User: The target is a hemerythrin-like domain-containing protein from Azospirillum.

Target sequence: MPDATMLAWKDAWSIGVPEIDCEHAALVQDFARLIDPARRGDHAFQRAALDALIEHVCRHFDHEEHLMREYAYPEFRRHAEVHALLLKQLTHFEALLNAQPEEGAGPSILDFLGRWLLDHIQEDDMRFGVYLRDLFPQRKAS

Starting minibinder: MKKFSVKKRNIFELKEFLRKNYKQFSEKELELFFEIFYGTFDDDDEELKEILKEILKEILEAKKQ

Co-folded model of the target and the binder:
Amino acid sequence: MPDATMLAWKDAWSIGVPEIDCEHAALVQDFARLIDPARRGDHAFQRAALDALIEHVCRHFDHEEHLMREYAYPEFRRHAEVHALLLKQLTHFEALLNAQPEEGAGPSILDFLGRWLLDHIQEDDMRFGVYLRDLFPQRKAS
Amino acid sequence: MKKFSVKKRNIFELKEFLRKNYKQFSEKELELFFEIFYGTFDDDDEELKEILKEILKEILEAKKQ
């Protein structure tokens, strides 16, 4: 399941901000397209899927960082540093892939990068979600 | 308690992932993981680059076992 299929986001991974939770689900779908077994060997499709994933990650990180500033999240600087590092990793991988256009990325590497990305996003975003729940206790019941 | 920088924590997380999973990757794939992470560090990150080199060396030796 983890090596070739779409990652499933459980309700326990929600941070309780519907727009952000929707973005997480969309990123999981972007990753599923990137590792789609039916498109294995279609390197142009893989590069397009990676490019789309990176664009959506950028927008997601920008949106999150805006919310963190709005709610004065104490760990904002450290969280933004993680975002920047993850994006550098993704964009560097894209550059390596584009430098060898006849050689696609294997499914193991794509699966690793997706899991690496999504696990870090979930871990850091859950910490922000806890902060928001503590800031607005009545919203926890939703 | 000593708090690691974001970059240093990221390297140790990579080390733990590779220690658990290196057998499912070829040597070429392991070198690509190295290139991805190594390429994200600046000229001022020489200590981190050396740590990453040692991790790759250790993992490649373990794979040859």
């Amino acid at each position: 399941m983890p090596d070739a299929t779409m990652l499933a986001w459980k309700d326990a991974w929600s941070i309780g901000v519907p727009e952000i939770d929707c973005e997480h689900a969309a990123l999981v779908q972007d990753f599923a397209r990137l590792i789609d077994p039916a498109r294995r060997g279609d390197h142009a499709f893989q590069r397009a899927a990676l490019d789309a994933l990176i664009e959506h990650v950028c927008r997601h990180f920008d949106h999150e960082e805006h919310l963190m500033r709005e709610y004065a999240y104490p760990e904002f600087r450290r969280h933004a540093e993680v975002h920047a590092l993850l994006l550098k990793q993704l964009t560097h991988f894209e550059a390596l892939l584009n430098a060898q256009p006849e050689e696609g990325a294997g499914p193991s590497i794509l699966d690793f990068l997706g899991r690496w990305l999504l696990d870090h996003i979930q871990e850091d975003d859950m910490r922000f979600g806890v902060y928001l729940r503590d800031l607005f206790p009545q919203r926890k019941a939703s | 308690m000593k708090k690691f920088s974001v970059k240093k924590r990221n390297i140790f997380e990579l080390k733990e992932f590779l220690r658990k999973n290196y057998k499912q990757f070829s040597e070429k794939e392991l070198e690509l993981f190295f290139e991805i992470f190594y390429g994200t560090f600046d000229d001022d990150d020489e200590e981190l680059k050396e740590i990453l080199k040692e991790i790759l060396k250790e993992i490649l030796e373990a794979k040859k076992q």

Nothing here is measured in a lab; every structure and outcome is a computed prediction.

Does N10->L/F33->V in the binder improve complementarity with the target?

Expert: No, predicted binding is unchanged. In the binder's first helix, N10 lies against target L85 and W116 and hydrogen bonds to Q89. Leucine keeps the packing and adds target H120, but cannot form that bond. In the second helix, V33 keeps target F112 and loses I109. Gains and losses may cancel, and the starting design stays.

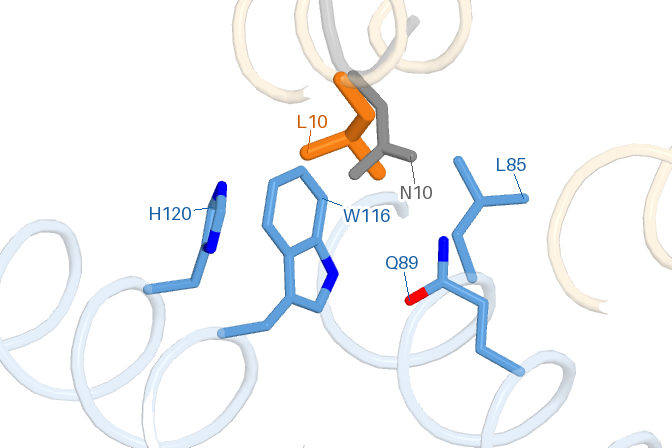
N10->L near target L85, Q89, W116 and H120, with the old side chain gray, the new one orange and target residues blue. Only one of the repeated predictions is pictured each time, with dashes for its possible hydrogen bonds; a bond that most other predictions lack is treated as absent in the text.

User: Is the L32->M variant worth pursuing?

Expert: Not for binding, which is predicted to stay level. L32, in the second helix, touches target L96 and I109, while methionine touches F93 and I109. Exchanging one nonpolar neighbor for another seems an even trade.

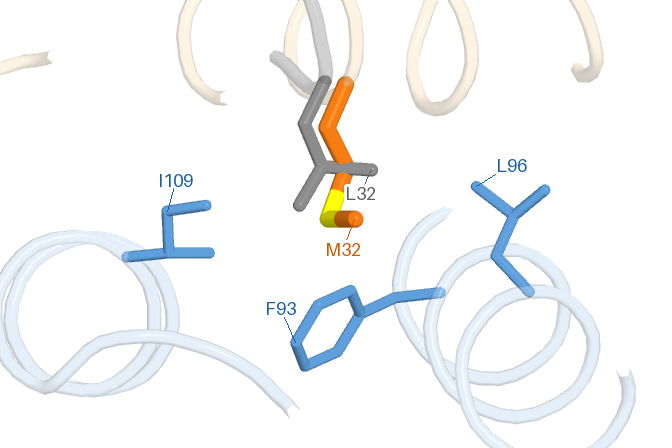
L32->M beside target F93, L96 and I109.

User: Suppose F33->I were present. Would this be a poorer binder?

Expert: No, a better one, by prediction. Isoleucine holds both target I109 and F112, whereas the shorter valine reaches only F112. Binder loop residue F25 also gains contact with F112. A compact side chain that still spans both partners may let its neighbors settle closer. This becomes the best design so far.

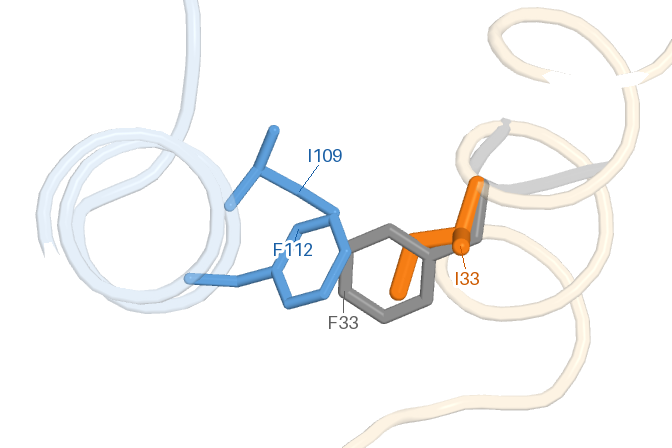
F33->I beside target I109 and F112.

User: On that design, is F37->M neutral for binding?

Expert: Yes, it is predicted to be neutral. Methionine meets the same target residues from the second helix, Q89, F112 and W116, so an aromatic ring seems unnecessary here. Binder F17 picks up target R115, and binder E35 target L96, without evident benefit. F37 stays.

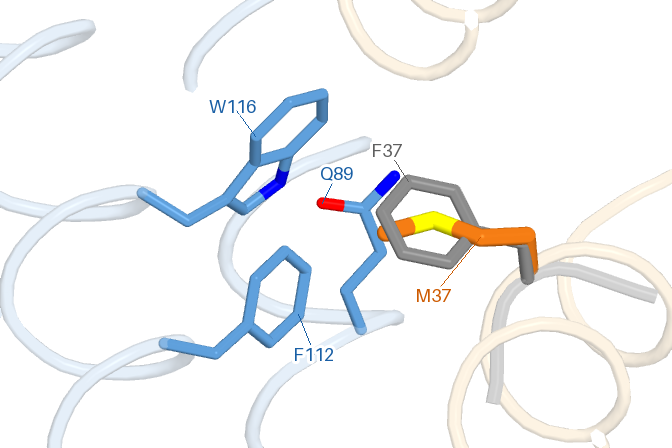
F37->M among target Q89, F112 and W116.

User: Does E29->I improve the fit?

Expert: No, predicted binding becomes far worse. At this second-helix position, glutamate and isoleucine both rest against target I109, so the contacts do not explain the drop. The acidic group may matter even though its neighbor is nonpolar.

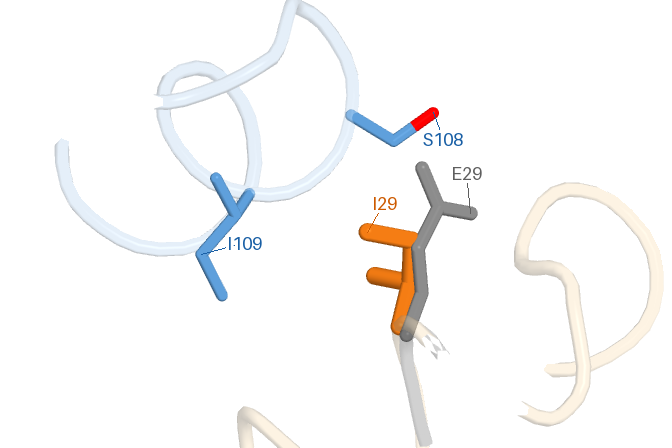
E29->I next to target S108 and I109.

User: Is K7->H/E29->R worth pursuing?

Expert: No, it is expected to bind far worse. Beforehand, K7 in the first helix grazes target L85, and binder E29 meets target I109. The variant cannot be placed reliably on the target, so its contacts are unknown. Losing the negative charge at 29 again is a plausible cause, but H7 may share the blame.

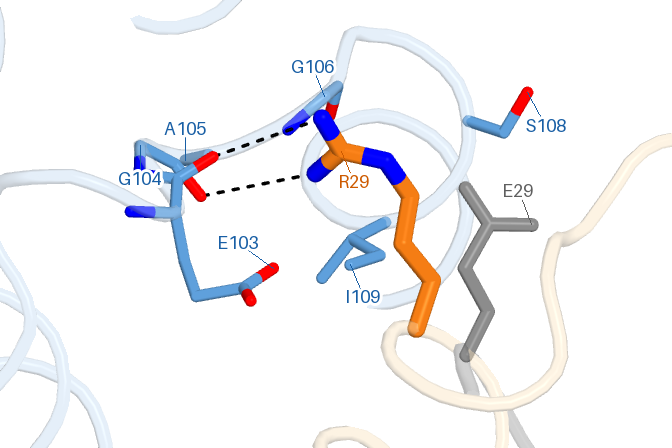
E29->R near target E103, S108 and I109.

User: Suppose I36->V were present. Would binding suffer?

Expert: No, it is modelled as about as good as before. Valine, one carbon shorter, preserves this second-helix position's packing against target Q89 and F93. Binder E35 exchanges a backbone hydrogen bond with target H92 for contact with L96. I36 stays.

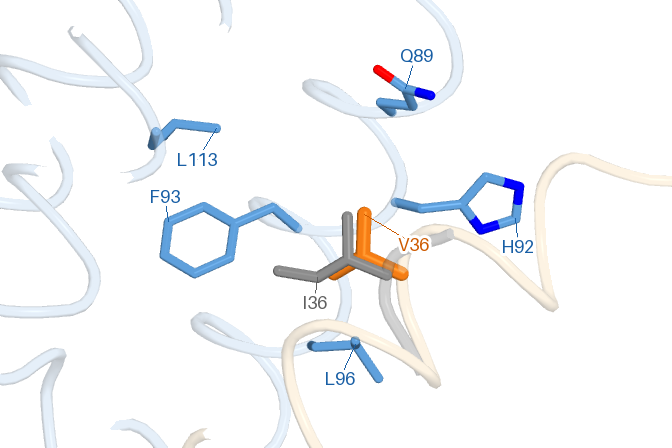
I36->V among target Q89, H92, F93, L96 and L113.

User: Is L32->F a neutral change?

Expert: Yes, computed binding is about the same. The ring keeps target L96 and I109 and adds F93, while binder F17 gains target R115. Position 32 apparently has room for more bulk but profits little from it.

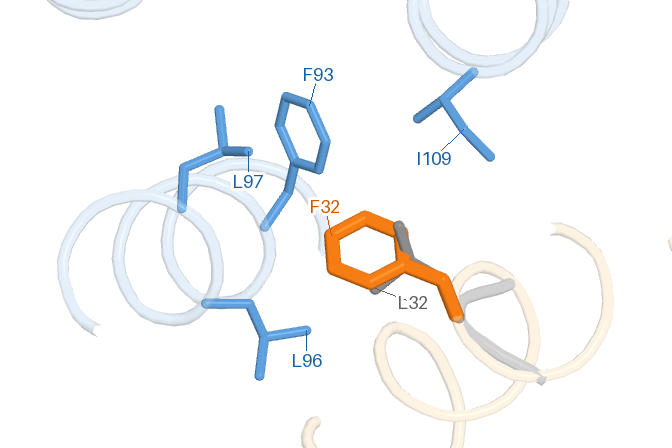
L32->F beside target F93, L96, L97 and I109.

User: Does R9->E improve complementarity?

Expert: No, predicted binding is unchanged. R9, in the first helix, forms a salt bridge with target E123 but sits near the positive R78 and R127. Glutamate bridges to target R78 instead. This patch carries both charges, which may explain why either sign serves.

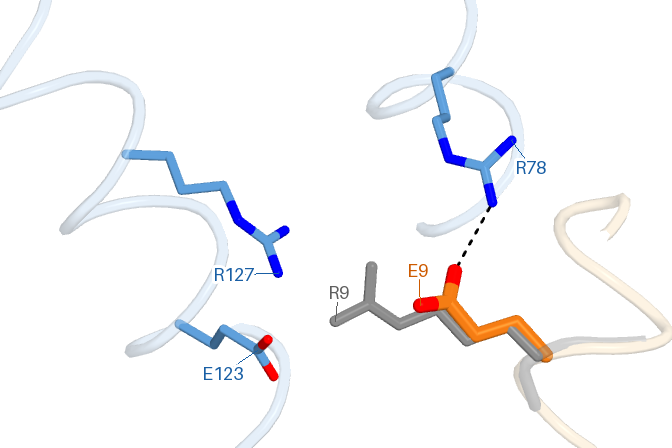
R9->E near target R78, E123 and R127.

User: Is the F17->R/T40->A variant worth pursuing?

Expert: Yes, it is predicted to bind better. F17, in the first helix, touches target F112. Arginine keeps that contact, adds W116 and forms a salt bridge with target D119. Its long carbon stem and charged tip plausibly suit aromatic rings bordered by an acid. In the second helix, A40 sits against target K88 and Q89 just as threonine does.

Elsewhere, binder L18, E35 and F41 gain target F112, L96 and L85, respectively. Binder E35 loses its backbone bond to target H92, and binder F37 loses target F112. Neither replacement is tried alone, so the credit belongs to the pair. Both join I33 in the best design so far.

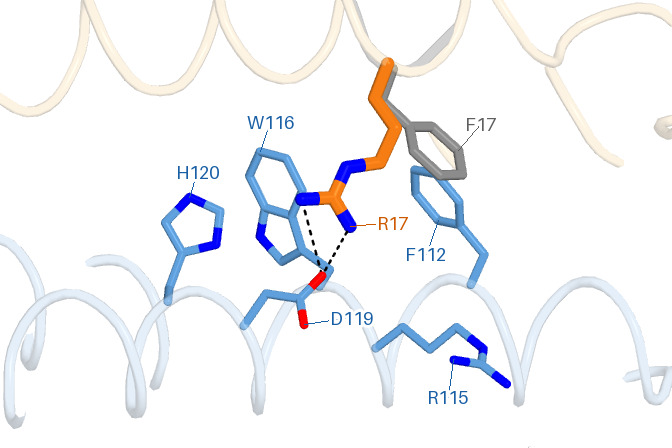
F17->R near target F112, R115, W116, D119 and H120.

User: Suppose A40->L/F41->H were added. Would the binder become poorer?

Expert: Yes, far poorer in the prediction. L40 keeps target K88 but loses Q89, and histidine at loop position 41 gives up phenylalanine's hold on target L85. Binder E35 regains its backbone bond to target H92, but binder F4 and V6 both lose target R78. The larger leucine may shift the binder, or the more polar histidine may remove a useful anchor; this variant cannot separate the two.

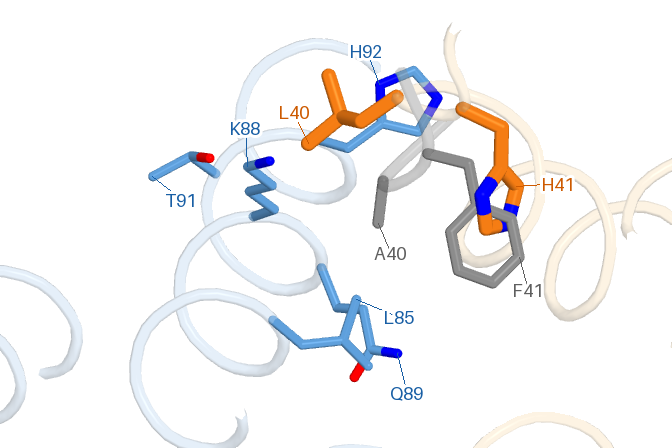
A40->L/F41->H near target L85, K88, Q89 and H92.

User: Is R17->P/L32->E neutral for binding?

Expert: No, it is predicted to be highly detrimental. Proline only brushes target F112, losing W116 and the D119 salt bridge, and it tends to disrupt helices. Binder E32 touches target L96 instead of I109, bringing charge to a nonpolar patch. Binder E29 and E35 lose their packing too, although binder G39 gains a backbone hydrogen bond to target H92. Either replacement could account for the damage.

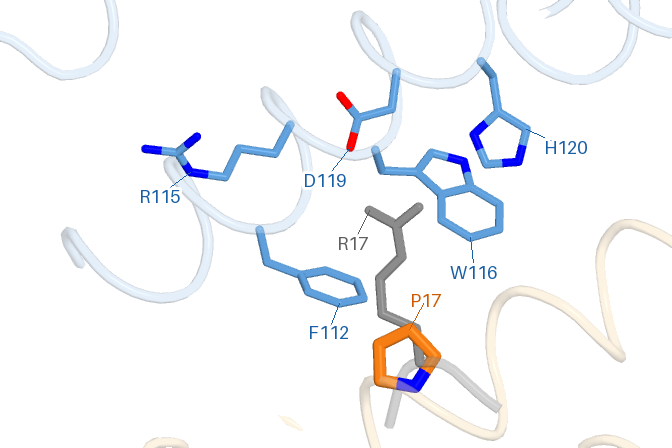
R17->P near target F112, W116 and D119.

User: Does F4->M/E29->D improve the interface?

Expert: No, modelled binding is unchanged. Binder loop position 4 keeps its hydrogen bond to target R78, which uses the backbone. The shorter D29 only skims target I109 but remains acidic. Set beside the isoleucine and arginine variants, this suggests that charge matters more than packing at 29.

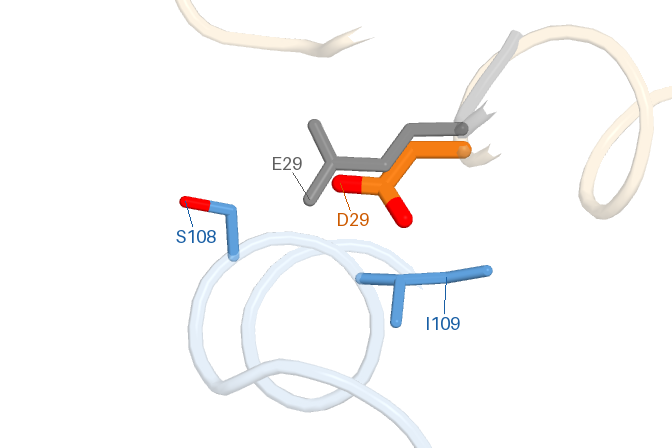
E29->D next to target S108 and I109.

User: With R17 and A40 in the binder, is I36->V worth pursuing?

Expert: Not for binding, which is again predicted to be unchanged. Here I36 reaches target L113 as well as Q89 and F93, and valine keeps only the latter two. The salt bridge from binder D42 to target K88 also disappears, so neither lost contact seems decisive.

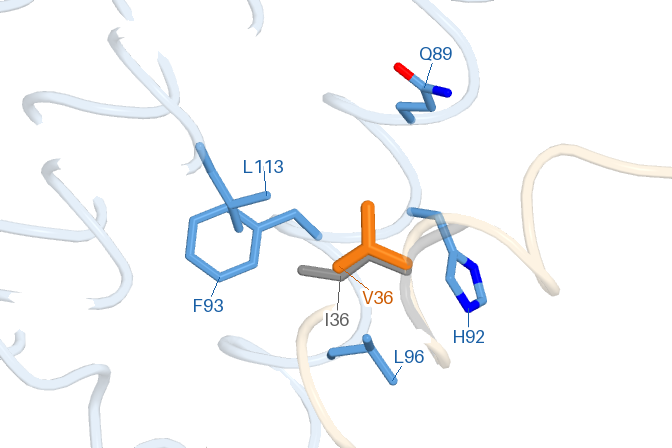
I36->V among target Q89, F93 and L113.

User: Suppose F4->M/E16->Q were present. Would binding weaken?

Expert: No, it is expected to be about as good as before. This time binder M4 loses the backbone bond to target R78, suggesting that bond is dispensable. Position 16, in the first helix, makes no lasting target contact as either glutamate or glutamine.

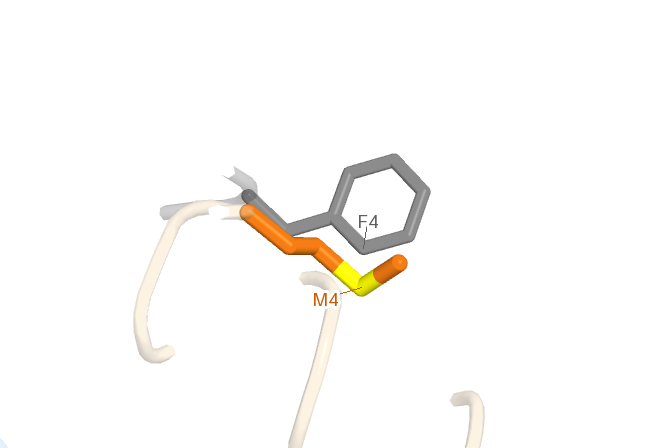
F4->M, with no target residue close enough to be drawn.

User: Is L32->M neutral on the best design so far?

Expert: Yes, predicted binding holds steady. Binder L32 now rests on target I109 alone, and methionine makes only glancing contact with F93 and I109. Close packing here seems to matter little, and leucine stays.

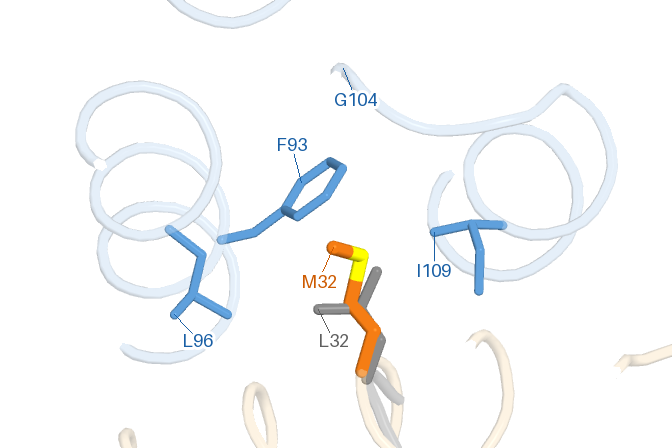
L32->M near target F93, L96 and I109.

User: Which design is best overall?

Expert: The one carrying F17->R/F33->I/T40->A. It is predicted to bind far better than the start, with a confidently modelled interface.

Final sequence: MKKFSVKKRNIFELKERLRKNYKQFSEKELELIFEIFYGAFDDDDEELKEILKEILKEILEAKKQ

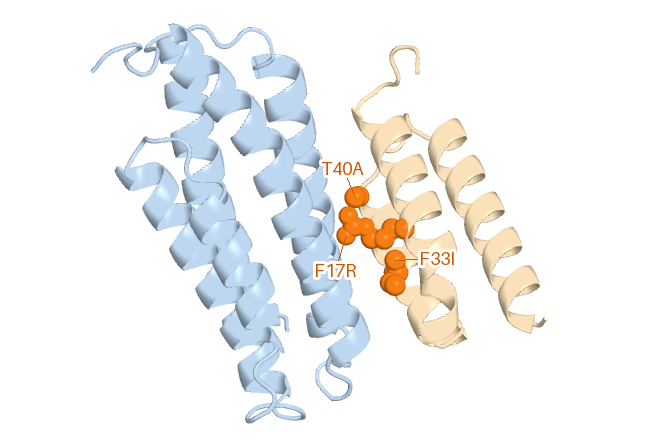
The final complex, with the target pale blue, the binder pale orange and the side chains from F17->R/F33->I/T40->A as orange spheres.

User: What does this target want from a binder?

Expert: The predictions favor two helices covering the target's nonpolar L85, F93, I109, F112 and W116, with polar partners around them. Binder L14, L18, F25, I33, I36, F37 and F41 supply much of the packing, while N10 and E13 hydrogen bond to target Q89 and H120.

On the binder, they favor isoleucine over phenylalanine at 33, an acidic residue at 29, and arginine at 17, reaching target D119, together with alanine at 40. There is latitude for leucine, methionine or phenylalanine at 32, valine at 36, methionine at 37 and either charge at 9.

They disfavor isoleucine at 29 and three pairs whose members are not tested separately: histidine at 7 with arginine at 29, leucine at 40 with histidine at 41, and proline at 17 with glutamate at 32.